# Fitting a minibinder to a rhodanese-related sulfurtransferase

The binder covers a helix near the N-terminus of its target, a rhodanese-related sulfurtransferase from Hyphomicrobiales, along with nearby loops and a stretch close to the C-terminus. It is 80 residues long and meets this surface with its first and third helices and the loop after the first.

Target sequence: MTKEVSRSDLAQAMLSKNPPIVFEALDKKYFDHGHLPGAIMMPPAEVAATAQSHVARRDAPVVIYCASDTCANSHEAASELSNLGYSNIAIFTGGKKDWADAGLKLER

Starting binder: QLLFFGLASPEARREAQRFMERLRAIFRGNPEMFRRLMRLFAEAIRRYRARGKRKGLTEEEVLEEVEEEIRRAVRELLSQ

Modelled complex:
Amino acid sequence: MTKEVSRSDLAQAMLSKNPPIVFEALDKKYFDHGHLPGAIMMPPAEVAATAQSHVARRDAPVVIYCASDTCANSHEAASELSNLGYSNIAIFTGGKKDWADAGLKLER
Amino acid sequence: QLLFFGLASPEARREAQRFMERLRAIFRGNPEMFRRLMRLFAEAIRRYRARGKRKGLTEEEVLEEVEEEIRRAVRELLSQ
């Protein structure tokens, strides 16, 4: 089951002893314009390959986000990874917009 | 300069530095929130070290309590 996390949940996880690998489920143009701290680009057409390259264990904690709470890319990527046996996936449903609205900066 | 606040253990110092770098990455664009969290971190270290000394806690165990308190503060700051 894919769980959903809030902005505060994500920040708390990023500060934990076992922080998640964070993927932005958007293409390079959007990623380069700004992404969450430490996020890795996960183009919607390259979800499986990206996870294989960056996630060493299928139970490693993973968070996926995209542009906002109306963007489906993160849910679609999470569904694809779940089907491939990744067992510890969460979606940051508020996305990049939620992060920025809280006064947090993006990396470039 | 005072990021370690008398921590002697090399392991505790490395963990404190790692935690602080993660905190800074999240809040780099909001210096007032970062300064507030840094003040809370320093105060928590002093408080938990005093308690830990009386209860025989290691510096690593003290740091676990401090980090948990800061994570709670971050959750509250970012809940709205």

All structures and binding effects here are computed, and none has been tested by experiment. Each design makes one mutation in the current lead, initially the starting binder. Residues belong to the binder unless identified as the target's.

## The binder's helices and loop

Leu78, in the third helix, rests against target Ser8 and Leu104 and forms a backbone hydrogen bond with target Arg7. What is the expected effect of mutating leucine 78 to aspartate?

Binding is expected to diminish greatly. No reliable bound arrangement emerges, perhaps because a short, charged side chain cannot replace leucine's nonpolar packing.

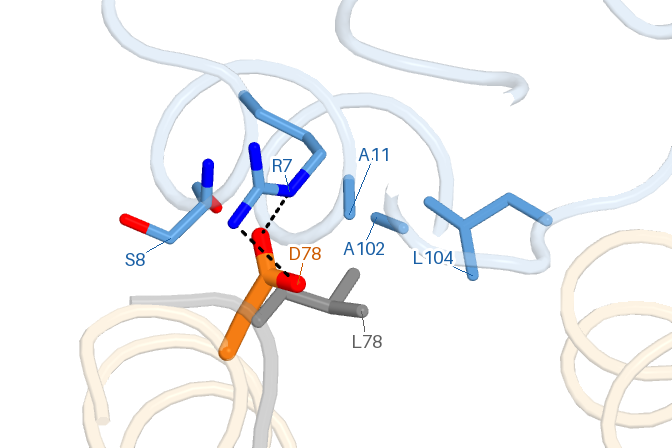
Leucine 78 (gray) to aspartate (orange), with target Arg7, Ser8 and Leu104 in blue. Only one of the repeated predictions is pictured each time, with dashes for its possible hydrogen bonds; the discussion ignores those that don't recur across predictions.

Glu67, on the same helix, forms a salt bridge with target Lys17. Does changing glutamate 67 to aspartate make the design bind less or more avidly than the current lead?

Less avidly, by prediction. Asp67 keeps the charge but seems too short for the bridge, and Arg22 loses its hydrogen bond to the backbone of target Ser16.

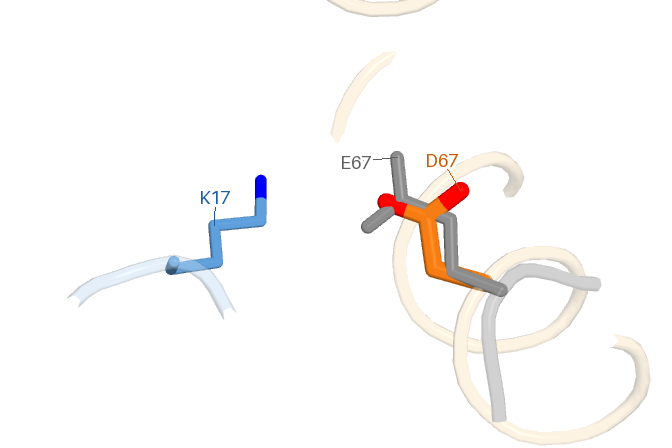
Glutamate 67 to aspartate, beside target Lys17.

Phe27, in the first helix, lies against target Leu104. Will the target be bound less tightly after mutating phenylalanine 27 to lysine?

Yes, far less tightly in the model, which cannot place the binder with confidence. A charged group probably makes a poor partner for the target's leucine.

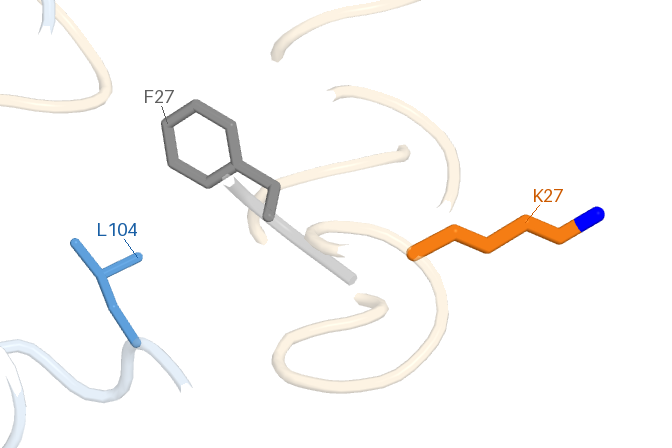
Phenylalanine 27 to lysine, overlaid on the earlier design's pose, with target Leu104.

Gly29, in the loop, grazes target Gly103 and Lys105. What affinity change is expected from glycine 29 to histidine?

A decrease is predicted, although His29 settles against target Lys105. The contacts do not explain this; the loop may need glycine's flexibility.

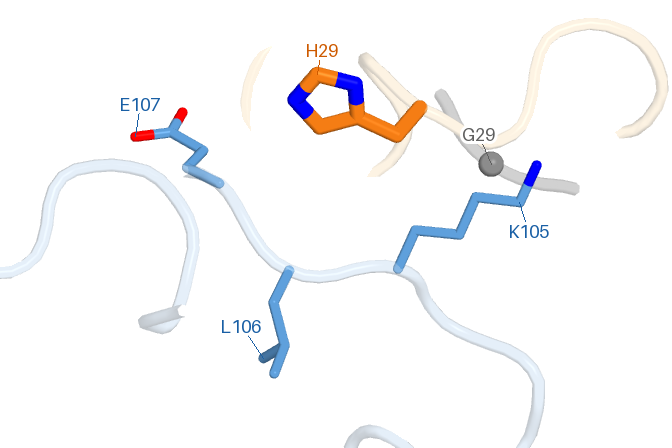
Glycine 29 to histidine, with target Lys105, Leu106 and Glu107.

Ser79, ending the third helix, lightly brushes target Arg7 and Ser8. Would the binder hold on more firmly after changing serine 79 to histidine?

No, the modelled hold is about the same. His79 only skims target Arg7, apparently adding little. The starting binder remains the current lead.

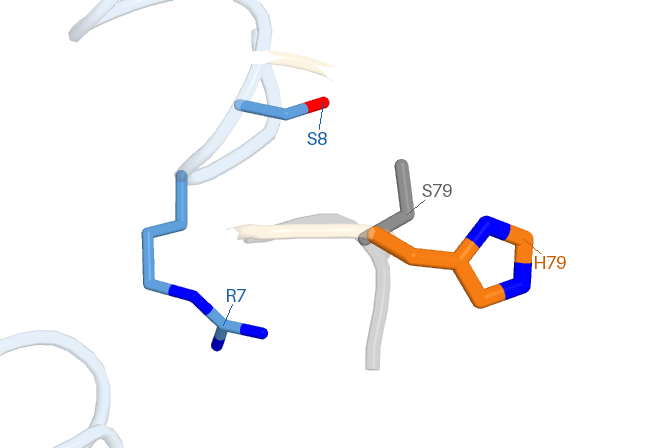
Serine 79 to histidine, beside target Arg7 and Ser8.

## The face of the first helix

Arg22 hydrogen-bonds to the backbone of target Ser16 and leans on target Pro19. How should arginine 22 to methionine affect binding?

It is expected to enhance binding, and this design becomes the current lead. Met22 nestles against target Met14 and Leu15, plausibly extending the nonpolar interface. Arg18 now bonds to the backbone of target Ser16, while Arg75 trades a hydrogen bond with target Gln12 for a backbone one with target Ser8.

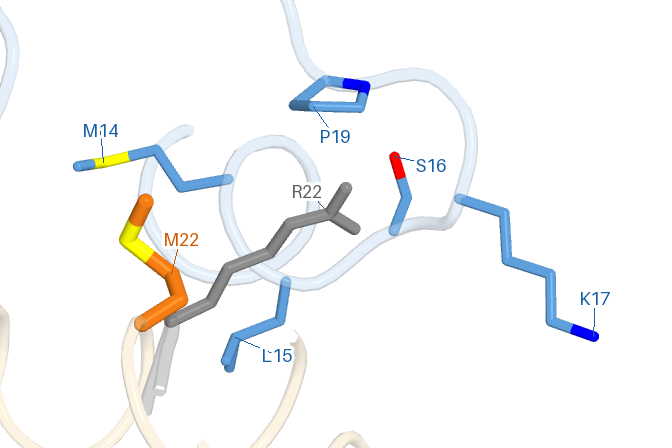
Arginine 22 to methionine, with target Met14, Leu15, Ser16 and Pro19.

Ala25 sits against target Pro37. Is the target bound less or more avidly after mutating alanine 25 to lysine?

About equally avidly, the prediction says, so alanine stays. Lys25 meets the same proline, and its charge apparently finds no partner.

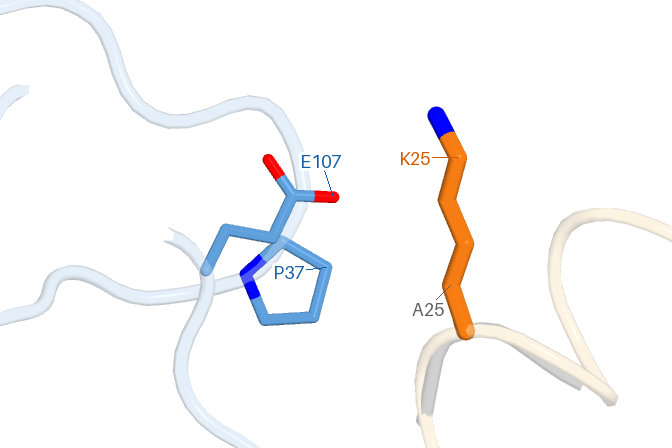
Alanine 25 to lysine, with target Pro37 and Glu107.

Ile26 entered the series tucked among target Ala11, Met14, Leu15, Trp99 and Leu104. Will isoleucine 26 to tryptophan loosen binding?

Yes, predicted binding is far looser, with no dependable pose. Tryptophan is also hydrophobic, but its double ring is probably too large for this pocket.

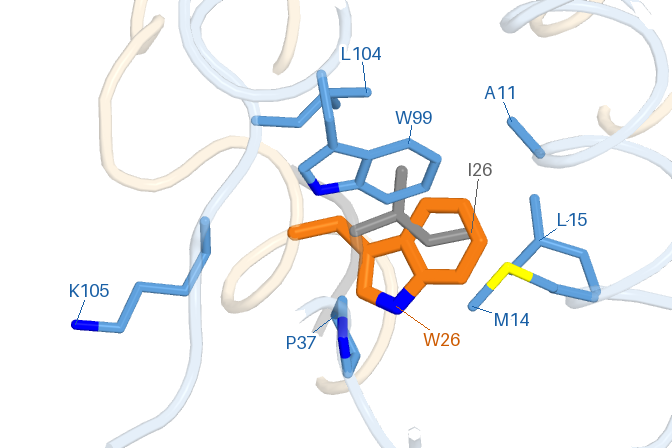
Isoleucine 26 to tryptophan, among target Ala11, Met14, Leu15, Trp99 and Leu104.

## The end of the third helix

Arg75 contacts target Gln12 and has a backbone hydrogen bond with target Ser8. What happens to expected affinity on mutating arginine 75 to lysine?

Computed affinity increases, and Lys75 joins Met22 in the current lead. It lies along target Ser8 and Gln12 and forms a salt bridge with target Asp9, suggesting that lysine places its charge better. Other contacts shift too: Arg18 gains a bond to the backbone of target Leu15, while Glu64 loses a salt bridge with target Lys17.

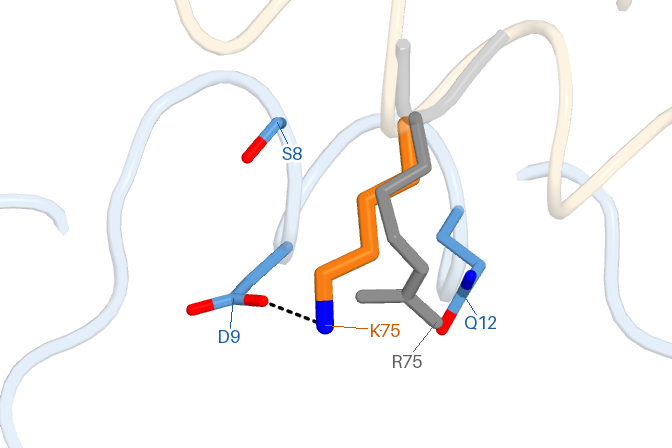
Arginine 75 to lysine, with target Ser8, Asp9 and Gln12.

Leu78 still meets target Arg7, Ser8 and Leu104. Would leucine 78 to tyrosine give a firmer hold?

No, the predicted hold is much weaker, and the binder's placement becomes uncertain. Taken with aspartate, this suggests that both shape and nonpolar character matter here.

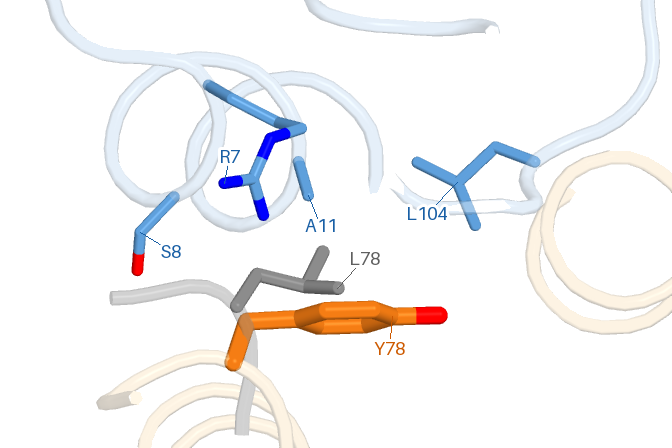
Leucine 78 to tyrosine, with target Arg7, Ser8, Ala11 and Leu104.

## The first helix and adjoining loop

Arg28, in the loop, touches target Lys105, bringing like charges together. What effect is expected from arginine 28 to glutamine?

Essentially none on predicted binding, so arginine stays. Gln28 keeps the contact without the charge, and Glu64 regains its bridge to target Lys17. The repulsion may have cost little.

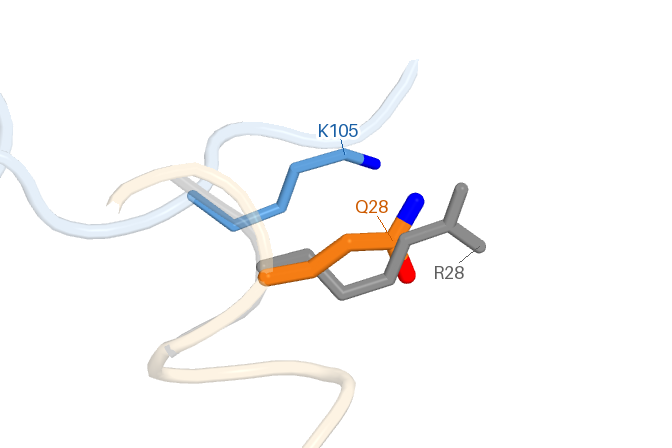
Arginine 28 to glutamine, beside target Lys105.

Arg18, in the first helix, hydrogen-bonds to the backbone of target Leu15 and Ser16. Does arginine 18 to glutamine make binding less or more avid?

Less avid, according to the model. Gln18 makes no lasting target contact, probably because it lacks arginine's reach.

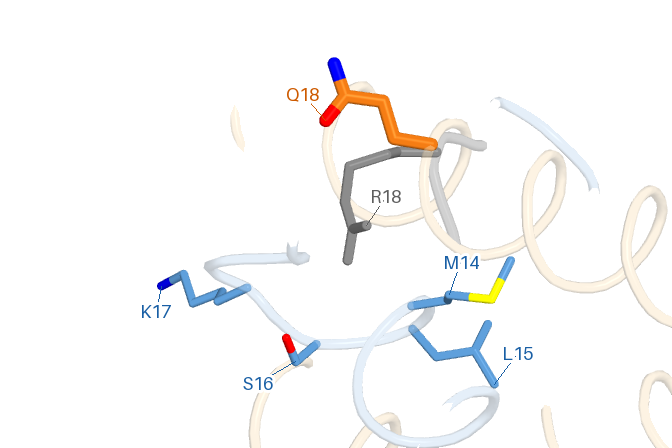
Arginine 18 to glutamine, with target Leu15 and Ser16.

Arg28 remains against target Lys105. Will the target be held less tightly after changing arginine 28 to histidine?

Yes, less tightly by prediction. His28 scarcely reaches that lysine, and Arg18, Arg71 and Lys75 each lose some contact. Since glutamine is tolerated, the ring's shape is a likelier cause than the lost charge.

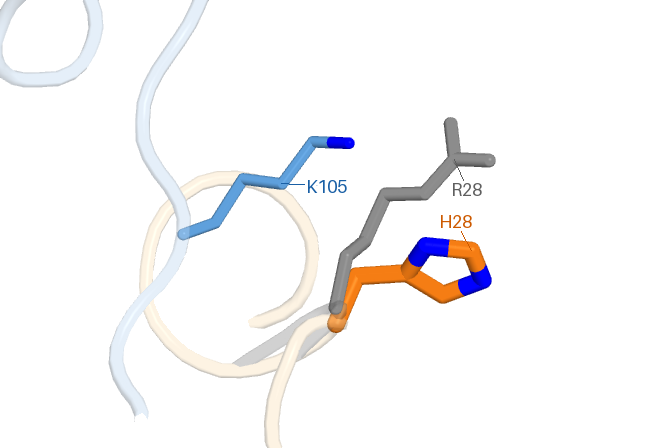
Arginine 28 to histidine, beside target Lys105.

Phe27 still covers target Leu104. What is the expected affinity change for phenylalanine 27 to glutamine?

A large computed decrease, with no trustworthy pose. Neutral glutamine fares like charged lysine, which points to the loss of the nonpolar ring.

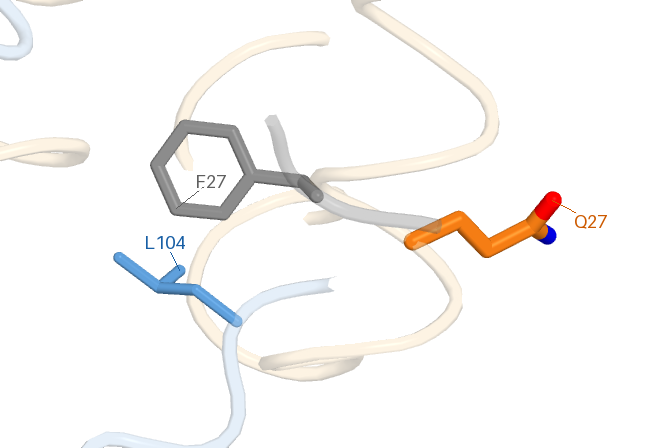
Phenylalanine 27 to glutamine, overlaid on the earlier design's pose, with target Leu104.

Arg18 retains its bonds to the backbone of target Leu15 and Ser16. Would the binder grip more firmly after mutating arginine 18 to leucine?

No, less firmly in the model. Leu18 finds no stable contact, and new salt bridges from Glu15 and Glu67 to target Lys17 do not compensate. The position seems to need a long hydrogen-bond donor.

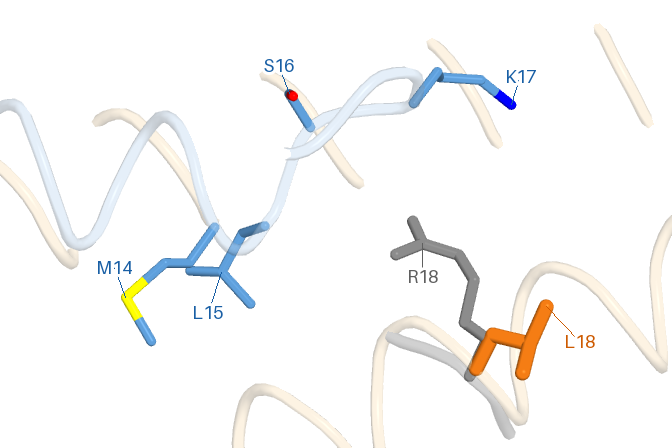
Arginine 18 to leucine, with target Leu15, Ser16 and Lys17.

## The third helix and the loop

Lys75 touches target Ser8 and Gln12 and pairs with target Asp9. How is lysine 75 to glutamate expected to affect binding?

It is expected to diminish binding. Glu75 hardly meets the target, the salt bridge disappears, and Arg71 loses packing against target Gln12 and Ser16. The target's aspartate probably repels the new negative charge.

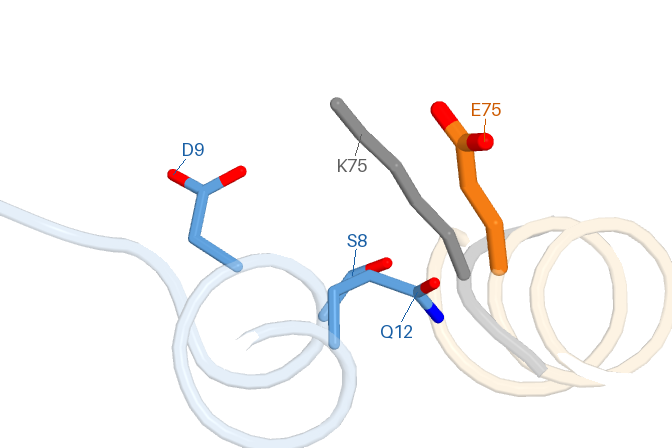
Lysine 75 to glutamate, with target Ser8, Asp9 and Gln12.

Arg71, a helical turn away, lies across target Gln12, Leu15 and Ser16. Is binding less or more avid after changing arginine 71 to lysine?

Modelled binding is about equally avid, and arginine stays. Lys71 still contacts target Gln12 and Leu15, adding a backbone hydrogen bond with the former. Either long, positive side chain seems to serve.

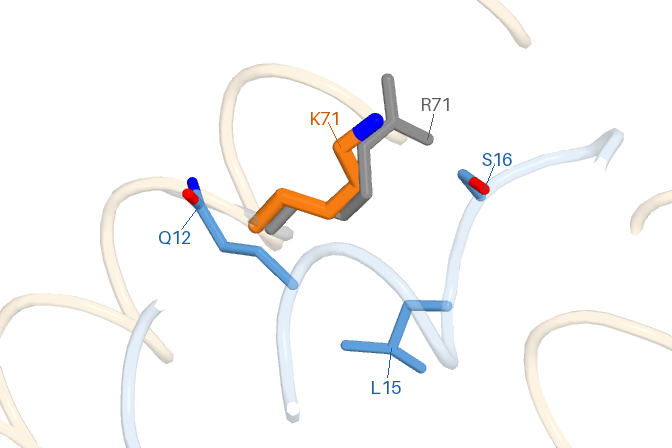
Arginine 71 to lysine, with target Gln12, Leu15 and Ser16.

Leu78 combines packing against target Ser8 and Leu104 with a backbone bond to target Arg7. Will leucine 78 to serine make binding less tight?

Yes, far less tight by prediction. Ser78 keeps the bond and touches target Ser8 but loses target Leu104, while Ile26 parts from target Ala11. Leucine's nonpolar bulk again appears important.

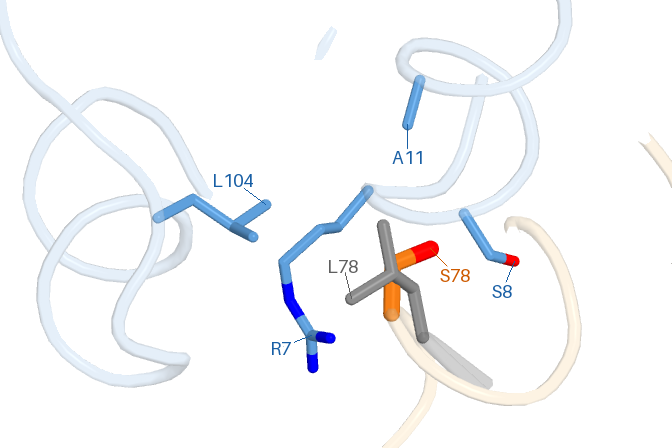
Leucine 78 to serine, with target Arg7, Ser8, Ala11 and Leu104.

Asn30, in the loop, only just reaches target Gly103. What affinity change is expected from asparagine 30 to arginine?

An increase is predicted, making this design the current lead. Arg30 rests on target Gly103 and hydrogen-bonds to the backbone of target Ala102, probably thanks to its greater length.

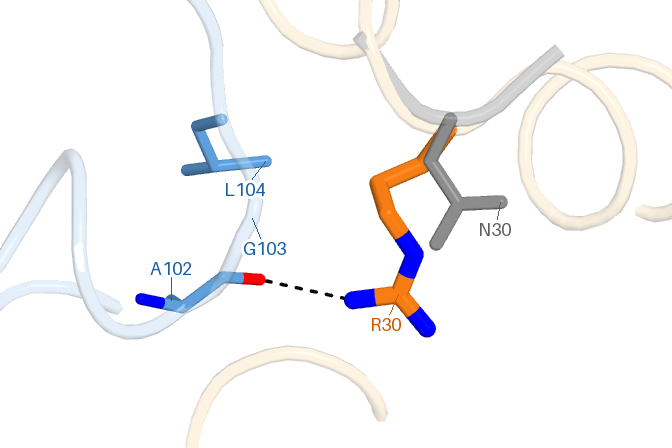
Asparagine 30 to arginine, with target Ala102, Gly103 and Leu104.

## The whole interface

The best design combines arginine 22 to methionine, arginine 75 to lysine and asparagine 30 to arginine. It is predicted to bind far better than the starting binder, with a confidently modelled interface.

Final binder: QLLFFGLASPEARREAQRFMEMLRAIFRGRPEMFRRLMRLFAEAIRRYRARGKRKGLTEEEVLEEVEEEIRRAVKELLSQ

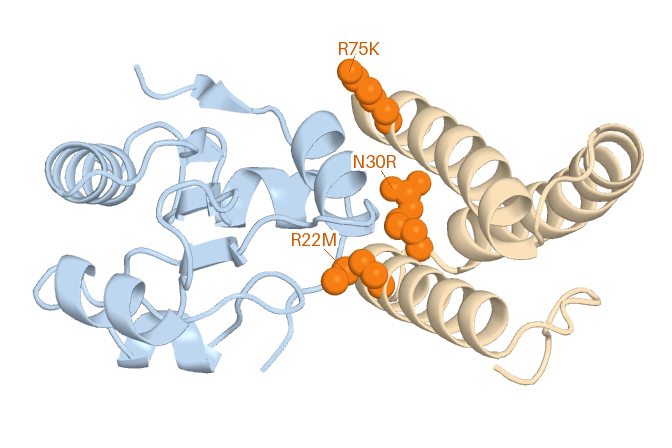
The final complex, with the target pale blue, the binder pale orange and the mutated side chains as orange spheres.

The predictions favor a closely fitted nonpolar center: Met22 and Ile26 against target Met14 and Leu15, and Phe27 and Leu78 against target Leu104. Phe19, Leu23 and Val74 also touch target Leu15, though no design varies them.

Around that center, they favor long, positive side chains with specific partners: Arg18 and Arg30 for the target's backbone, and Lys75 for target Asp9. Glycine is preferred to histidine at position 29, and glutamate to aspartate at 67. Lys25, Gln28, Lys71 and His79 are tolerated without clear gain.

The largest predicted losses come from polar residues at 27 or 78 and oversized rings at 26 or 78. The predictions also argue against a negative charge at 75, histidine at 28 and shorter side chains at 18.